# Editing a minibinder against an FMN-binding domain-containing protein

Our target is an FMN-binding domain-containing protein from Campylobacterales.

Target sequence: MTQKITLIFALFITTLFAQENISIDELLKTNYDDSTITIEKKSLILTKEDVETIQKLANTKVGSKIVRYYRVTKNEELLGNAILLKQKIRTKNAAILYMVDANNSMKGLEIVSFKEPSEYKPNDEWTKVFEGKTGEDMLIAGKDIPTISGATLSARAIADTARVALAIVEQKL

Starting binder: DEEDDESLSERIIRLFRLVIRSRRYNPNDEALNFIVRRIVNMLNSGDITEEEEDLIDDFIDYFEDVLDGEYEYVDQ

Folding the sequences together gives this model.
């Protein structure tokens, strides 16, 4: 009986991990509603001066000098850049894909990895409030971005990092 | 501070191990390859500047995140 219980827990843990894989290509093709876009995986290395400028514009700390992003084009025309940024929520990290169009406006965001318990994960409806936002908007949880009951740290972290993504695009892309 | 710190040589060896492990799981990732090339160029240039020593630590953190699965959803 103990051996069967151990096997059931192992299967349960394996099943939870099986739900975590999301292709960035698929996310981008879905968000652009176009399977013919060209997606280039790129990395950007920020200088100390870049970090200082971006932190000032975003009014928050930049977590890493190394930024992974995806340049999205169609027929050689730039449609936008998707910036993959990691942030700590409470004690664990989340990875958010911030899609910024060619006019420096937020197309949207996708939560591609979320290591905190799922009760702290914002739903898709909440994430839609970022659509159309620019670097001229406050993008502050509790002001122009609603807070989330029971997940205030998630709302704050995602909004703070959205300001970083917009600043990166404006200054470096 | 200096008594608890890894030496630069120790940090470079740790980074090398992280790069090898991450390349094993992500052999054709152009974004990773760009970072690896940058690391190789820095190490081949001879003397490492203080700014480059700090960047080595940023590279270590980056590859630790890669191996922890923080980018596993991006390497499809």
């Amino acid at each position: 009986m103990t051996q069967k219980i151990t096997l059931i827990f192992a299967l349960f843990i394996t099943t939870l991990f099986a739900q975590e894989n999301i292709s960035i290509d698929e996310l981008l093709k879905t968000n652009y509603d176009d399977s013919t876009i060209t997606i280039e995986k790129k990395s950007l290395i920020l200088t100390k001066e870049d970090v200082e400028t971006i932190q000032k514009l975003a009014n928050t700390k930049v977590g890493s000098k190394i930024v992974r992003y995806y340049r999205v084009t169609k027929n050689e025309e730039l449609l936008g850049n998707a910036i993959l940024l990691k942030q700590k929520i409470r004690t664990k990290n989340a990875a958010i894909l911030y899609m910024v169009d060619a006019n420096n406006s937020m197309k949207g965001l996708e939560i591609v990895s979320f290591k905190e318990p799922s009760e702290y994960k914002p739903n898709d409806e909440w994430t839609k409030v970022f659509e159309g936002k620019t670097g001229e908007d406050m993008l502050i949880a509790g002001k122009d971005i609603p807070t989330i009951s029971g997940a205030t740290l998630s709302a704050r972290a995602i909004a703070d990092t959205a300001r970083v993504a917009l600043a990166i695009v404006e200054q470096k892309l | 501070d200096e008594e608890d710190d890894e030496s630069l040589s120790e940090r470079i060896i740790r980074l090398f191990r992280l790069v090898i492990r991450s390349r094993r799981y992500n052999p054709n990732d152009e974004a990773l390859n760009f970072i690896v090339r940058r690391i190789v160029n820095m190490l081949n240039s001879g003397d490492i500047t203080e700014e480059e020593e700090d960047l080595i630590d940023d590279f270590i953190d980056y590859f630790e995140d890669v191996l922890d699965g923080e980018y596993e959803y991006v390497d499809q």

Every structure and outcome here is a computed prediction, not a laboratory measurement.

## 1. Val66→Asp and Tyr73→Asp

We begin with the binder's Val66, on helix 3, which has no steady target contact, and its loop residue Tyr73, which rests on target Val112. With both edits in place, the mutant is predicted to underperform the template, our best design so far. No reliable pose emerges, and we cannot separate the edits. We keep the starting binder.

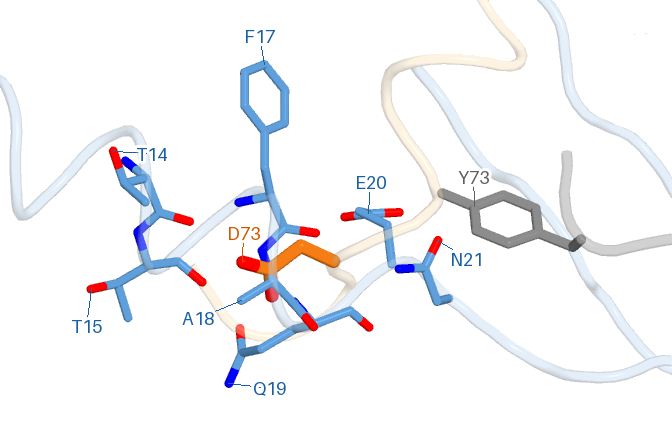
Tyr73→Asp near target Phe17, Gln19 and Asn21, with the old side chain gray, the new one orange and target residues blue. In every panel, a dashed line is a polar contact in that particular model; the description keeps to bonds found in a majority of the models.

## 2. Ile13→Ala

Ile13, on binder helix 1, makes no lasting contact with the target. This edit leaves predicted affinity about the same, so the template stays. Ala13 finds no partner either, although the pose shifts: binder Glu72 gains a salt bridge to target Lys41, and binder Ala31 leaves target Arg68.

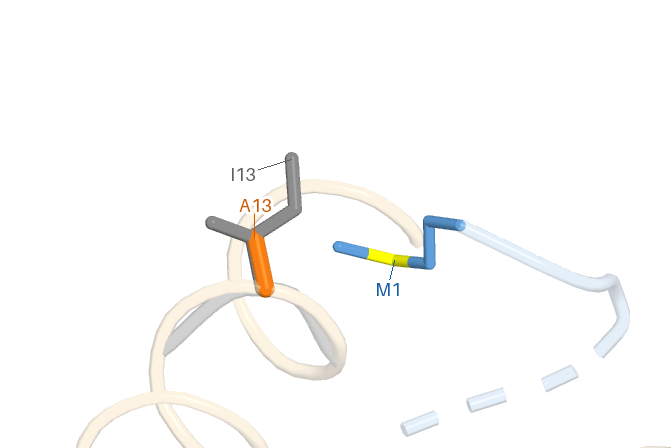
Ile13→Ala, shown with target Met1.

## 3. Glu30→Pro and Tyr62→Trp

Binder Glu30 grazes target Lys41, while binder Tyr62 lies against target Ile66. The computed verdict: a large loss. We get no trustworthy pose. Proline might disturb helix 2, or tryptophan might crowd the interface.

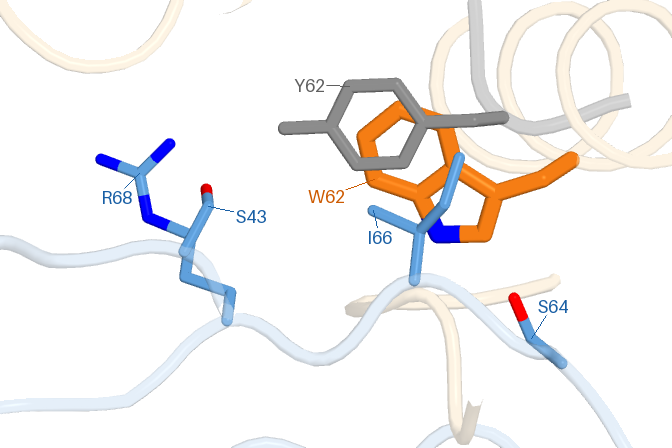
Tyr62→Trp among target Ser43, Ile66 and Arg68.

## 4. Phe34→Leu and Asp75→Gln

Binder Phe34 covers target Ser43 and Ile45, and binder Asp75 forms a salt bridge with target Arg68. The mutant's complex is expected to be far looser than the template's. Its pose is uncertain, but losing either the ring or the charge could be responsible.

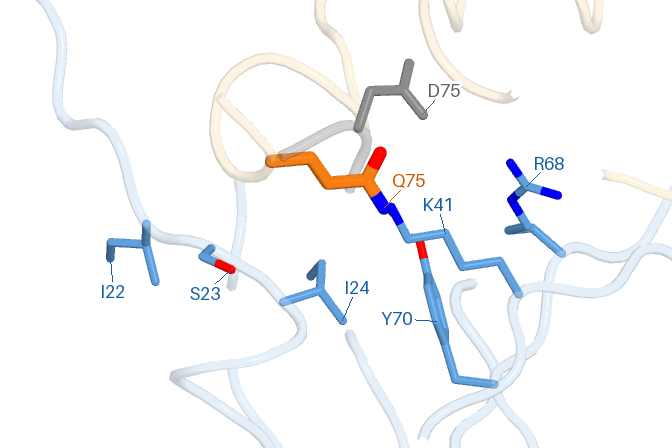
Asp75→Gln near target Lys41, Arg68 and Tyr70.

## 5. Ser45→Gly

Ser45 sits on binder helix 2, without a regular target partner. This mutant is predicted to bind much less strongly and cannot be placed confidently. Contacts don't explain that; perhaps flexible glycine destabilizes the helix.

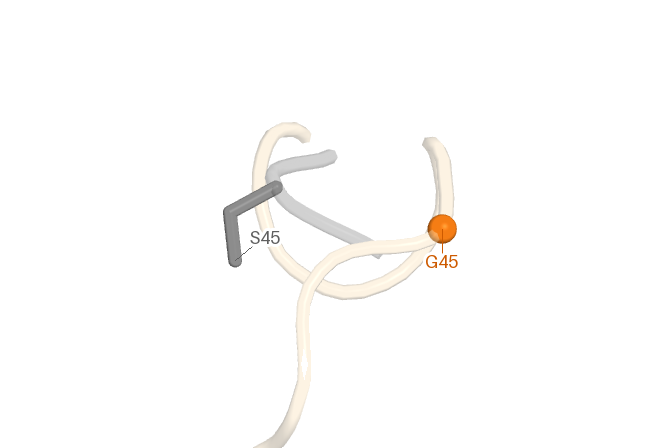
Ser45→Gly, with no target residue close enough to draw.

## 6. Glu52→Asp, Val66→Asp and Glu72→Gly

The binder's Glu52 and Val66, on helix 3, lack steady target contacts, and its loop residue Glu72 just brushes target Asn21. With these edits in place, the modelled binder falls far short of the template and has no dependable pose. Aspartate is a poor helix former, so helix 3 may suffer.

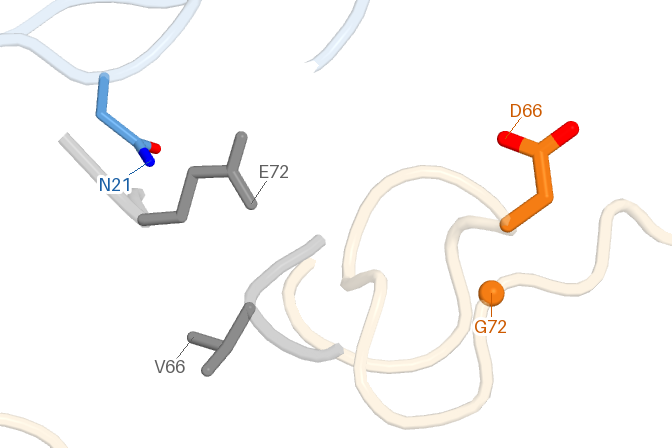
Glu72→Gly and Val66→Asp, shown with target Asn21.

## 7. Glu51→Tyr, Tyr73→Trp and Val74→Met

On the binder, Glu51 in helix 3 scarcely reaches target Lys48, Tyr73 rests on target Val112, and neighbouring Val74 has no steady partner. Together, these edits increase predicted affinity, and all three enter the template.

Tyr51 now hydrogen-bonds to the backbone of target Leu46, Thr47 and Lys48, and lies against target Thr47, Lys48 and Lys65. Tyrosine plausibly suits this spot, offering a hydroxyl to the backbone and a ring to the lysines' carbon chains. Trp73 meets target Arg68 and Leu84, while Met74 stays unengaged. The pose shifts too: binder Asp29 trades target Arg68 for Lys41, and binder Asp58 gains a hydrogen bond to the backbone of target Lys65. We cannot credit any single edit.

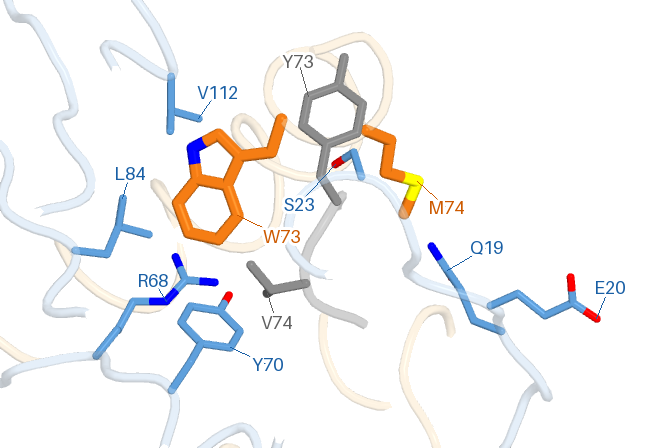
Tyr73→Trp and Val74→Met near target Arg68, Leu84 and Val112.

## 8. Tyr51→Asp and Trp73→Asp

Now we replace two binder rings, Tyr51 by target Lys48 and Trp73 on target Arg68 and Leu84. The predicted verdict: a large loss. No convincing pose remains, and either missing ring could be the cause.

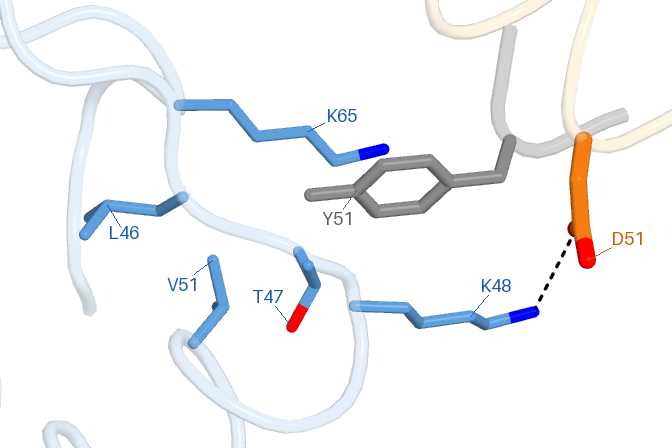
Tyr51→Asp beside target Leu46, Thr47, Lys48 and Lys65.

## 9. Tyr51→Asp

Here we change only binder Tyr51, which holds the target backbone from Leu46 to Lys48. The complex is predicted to be far looser, with no reliable pose. So this edit suffices by itself. Aspartate complements the nearby lysines in charge, but presumably lacks tyrosine's reach and packing surface.

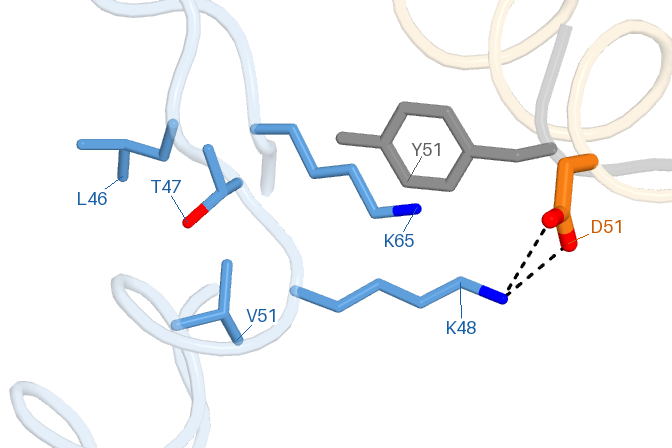
Tyr51→Asp, shown with target Leu46, Lys48 and Lys65.

## 10. Val66→Ala and Glu70→Tyr

Binder Val66 now grazes target Arg68, and the binder's loop residue Glu70 has no steady partner. We expect this mutant to bind much less strongly. Its placement is uncertain, and such sparse contacts don't explain the loss.

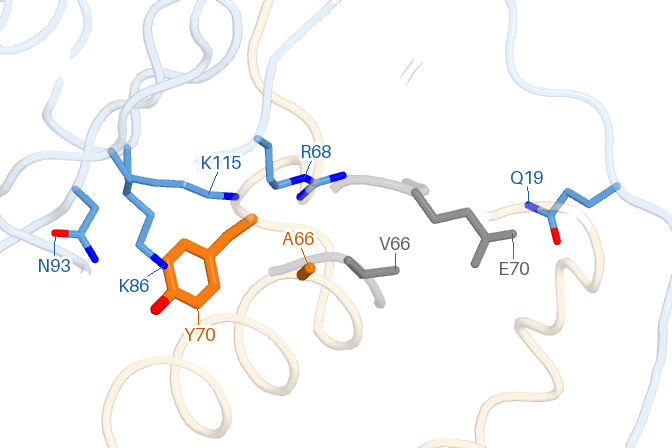
Glu70→Tyr and Val66→Ala near target Arg68, Lys86 and Lys115.

## 11. Ile35→Val

Ile35, on binder helix 2, presses against Ser43 and Ile45 in a target strand. With valine in place, the binder is predicted to outperform the template, and we carry the edit forward. Val35 only skims target Ser43, so extra contact there is not the explanation. Removing one carbon may let neighbouring residues settle more comfortably.

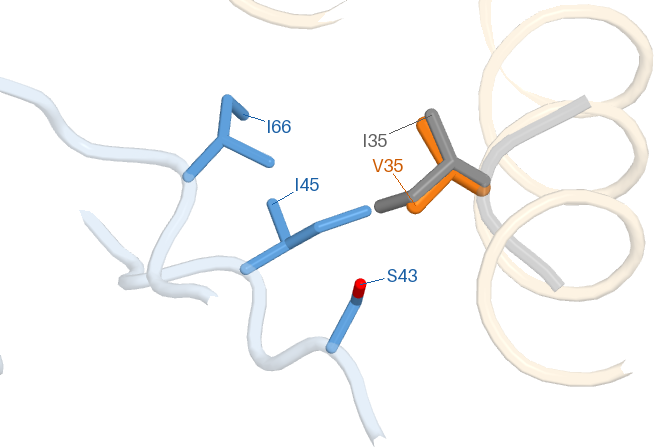
Ile35→Val beside target Ser43, Ile45 and Ile66.

## 12. Tyr51→Asp and Glu72→Gly

Binder Tyr51 still holds the target backbone, and binder Glu72 now pairs with target Lys41 and Arg68. These edits sharply decrease predicted affinity. In a shifted pose, Asp51 forms a salt bridge with target Lys48, Gly72 brushes target Val112 and Ser113, and binder Leu55 leaves target Lys65. That salt bridge apparently cannot replace tyrosine's hydrogen bonds and packing, although Gly72 may also contribute.

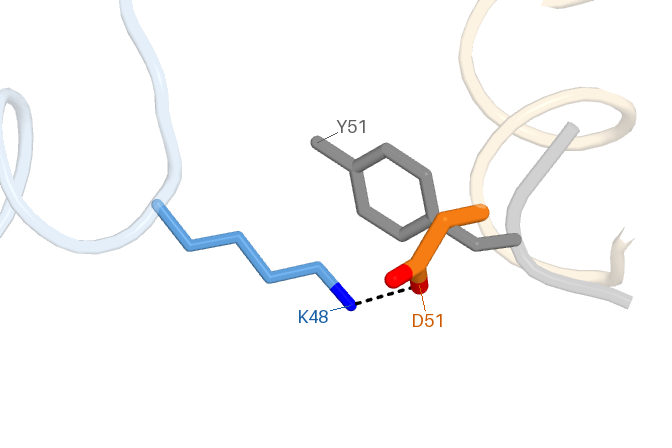
Tyr51→Asp beside target Lys48.

## 13. Asp65→Gln, Glu70→His and Trp73→Glu

Binder Asp65 pairs with target Lys86, binder Glu70 engages target Ser113 and Lys115, and binder Trp73 leans on target Lys41 and Tyr70. The computed verdict: a large loss. Without a credible pose, we can only suspect the removal of two salt bridges and a ring.

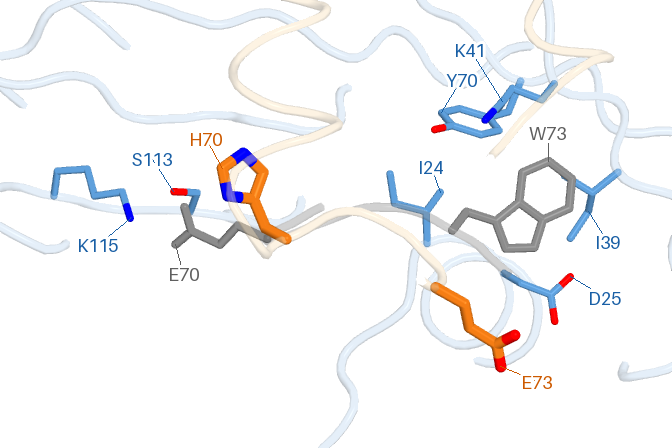
Trp73→Glu and Glu70→His near target Lys41, Tyr70, Ser113 and Lys115.

## 14. Tyr62→Trp

Tyr62, on binder helix 3, hydrogen-bonds to target Ser43 and nestles against target Ile66 and Arg68. The modelled complex is likely far looser with tryptophan, and its pose is unresolved. The larger ring may not fit, and it lacks tyrosine's hydroxyl. This edit could also account for mutant 3.

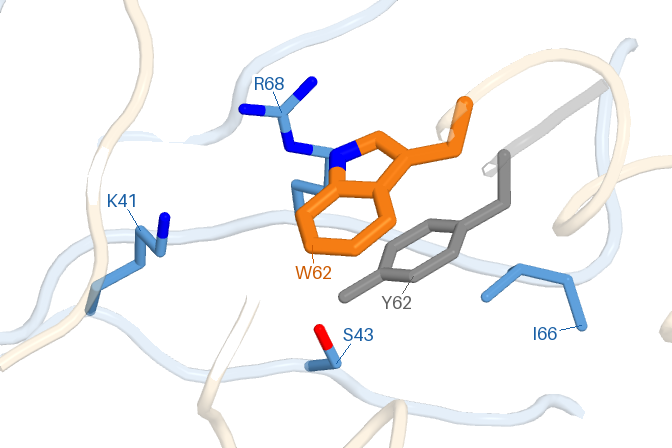
Tyr62→Trp among target Lys41, Ser43, Ile66 and Arg68.

## 15. Glu72→Gly and Trp73→Asp

Back in the binder's terminal loop, Glu72 pairs with target Lys41 and Arg68, while Trp73 touches target Lys41 and Tyr70. This mutant is predicted to bind more strongly and becomes the template.

The backbone of Gly72 hydrogen-bonds to target Lys41, and Asp73 takes over the salt bridge to target Arg68. As the pose shifts, binder Asp29 leaves target Lys41 for Arg68 and Ser43, and binder Glu30 meets target Lys42. Glycine's flexibility may help position the aspartate. Notice that each edit appeared earlier in losing mutants, always alongside Val66→Asp or Tyr51→Asp. Those may have masked a benefit, or the two loop edits may need each other.

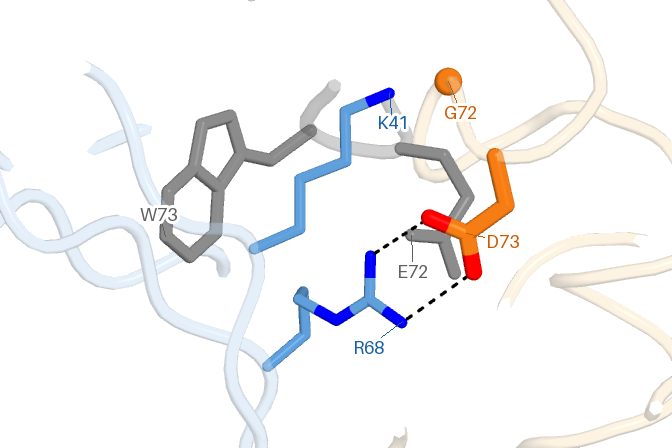
Trp73→Asp and Glu72→Gly beside target Lys41 and Arg68.

## 16. Leu55→Val and Phe59→His

On binder helix 3, Leu55 lies along target Lys65, and Phe59 covers target Ile45 and Ile66. With both edits in place, the binder is predicted to trail far behind the template, without a settled pose. Valine may be too short, or histidine too polar for the isoleucines.

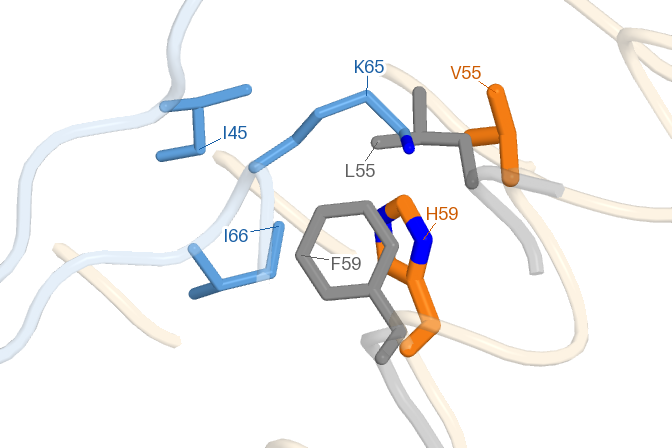
Phe59→His and Leu55→Val near target Ile45, Lys65 and Ile66.

## 17. Phe34→Val, Tyr51→Asp and Asp65→Glu

Binder Phe34 touches target Ile45, binder Tyr51 holds the backbone of target Leu46 and Lys48, and binder Asp65 pairs with target Lys86. These edits greatly decrease predicted affinity and leave no reliable pose. Tyr51→Asp could explain this alone, so we learn little about the other two.

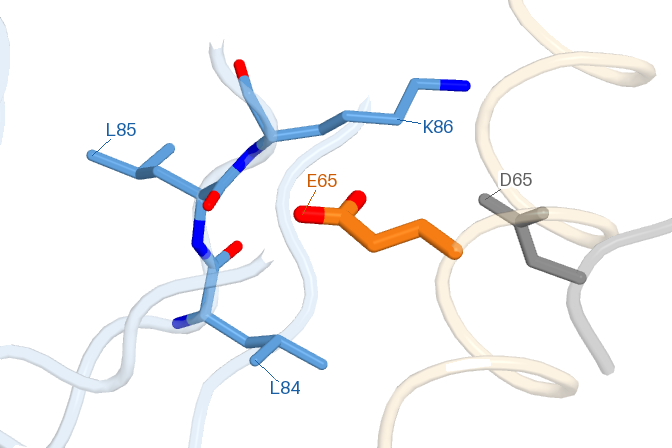
Asp65→Glu near target Leu84, Leu85 and Lys86.

## What this target wants

Our best design is mutant 15, predicted to be far better than the start. It carries Ile35→Val, Glu51→Tyr, Glu72→Gly, Tyr73→Asp and Val74→Met.

Final binder: DEEDDESLSERIIRLFRLVIRSRRYNPNDEALNFVVRRIVNMLNSGDITEYEEDLIDDFIDYFEDVLDGEYGDMDQ

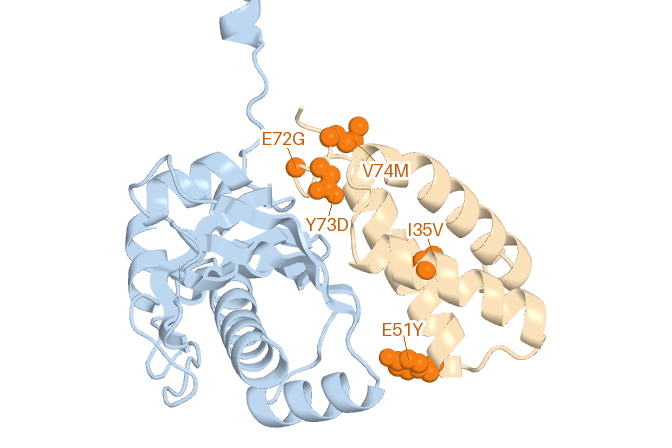
The final complex, with the target pale blue, the binder pale orange and side chains that differ from the start as orange spheres.

The predictions favor tyrosine at binder position 51, reaching the target backbone around Lys48, and at 62, against target Ser43, Ile66 and Arg68. They also prefer valine to isoleucine at 35. Single edits support all three choices.

With less direct evidence, they favor hydrophobic binder residues Phe34 and Phe59 over the target's Ile45–Ile66 patch, and Leu55 along target Lys65. Around these, acids answer the target's positive charges: binder Asp29 and Asp73 meet target Arg68, while binder Glu30, Asp58 and Asp65 meet target Lys42, Lys65 and Lys86, respectively. In the binder's loop, Asp73 is favored together with Gly72.

The predictions argue against aspartate at binder position 51, tryptophan at 62 and glycine at 45. Replacing binder Val66 also looks risky, though we never see that edit alone.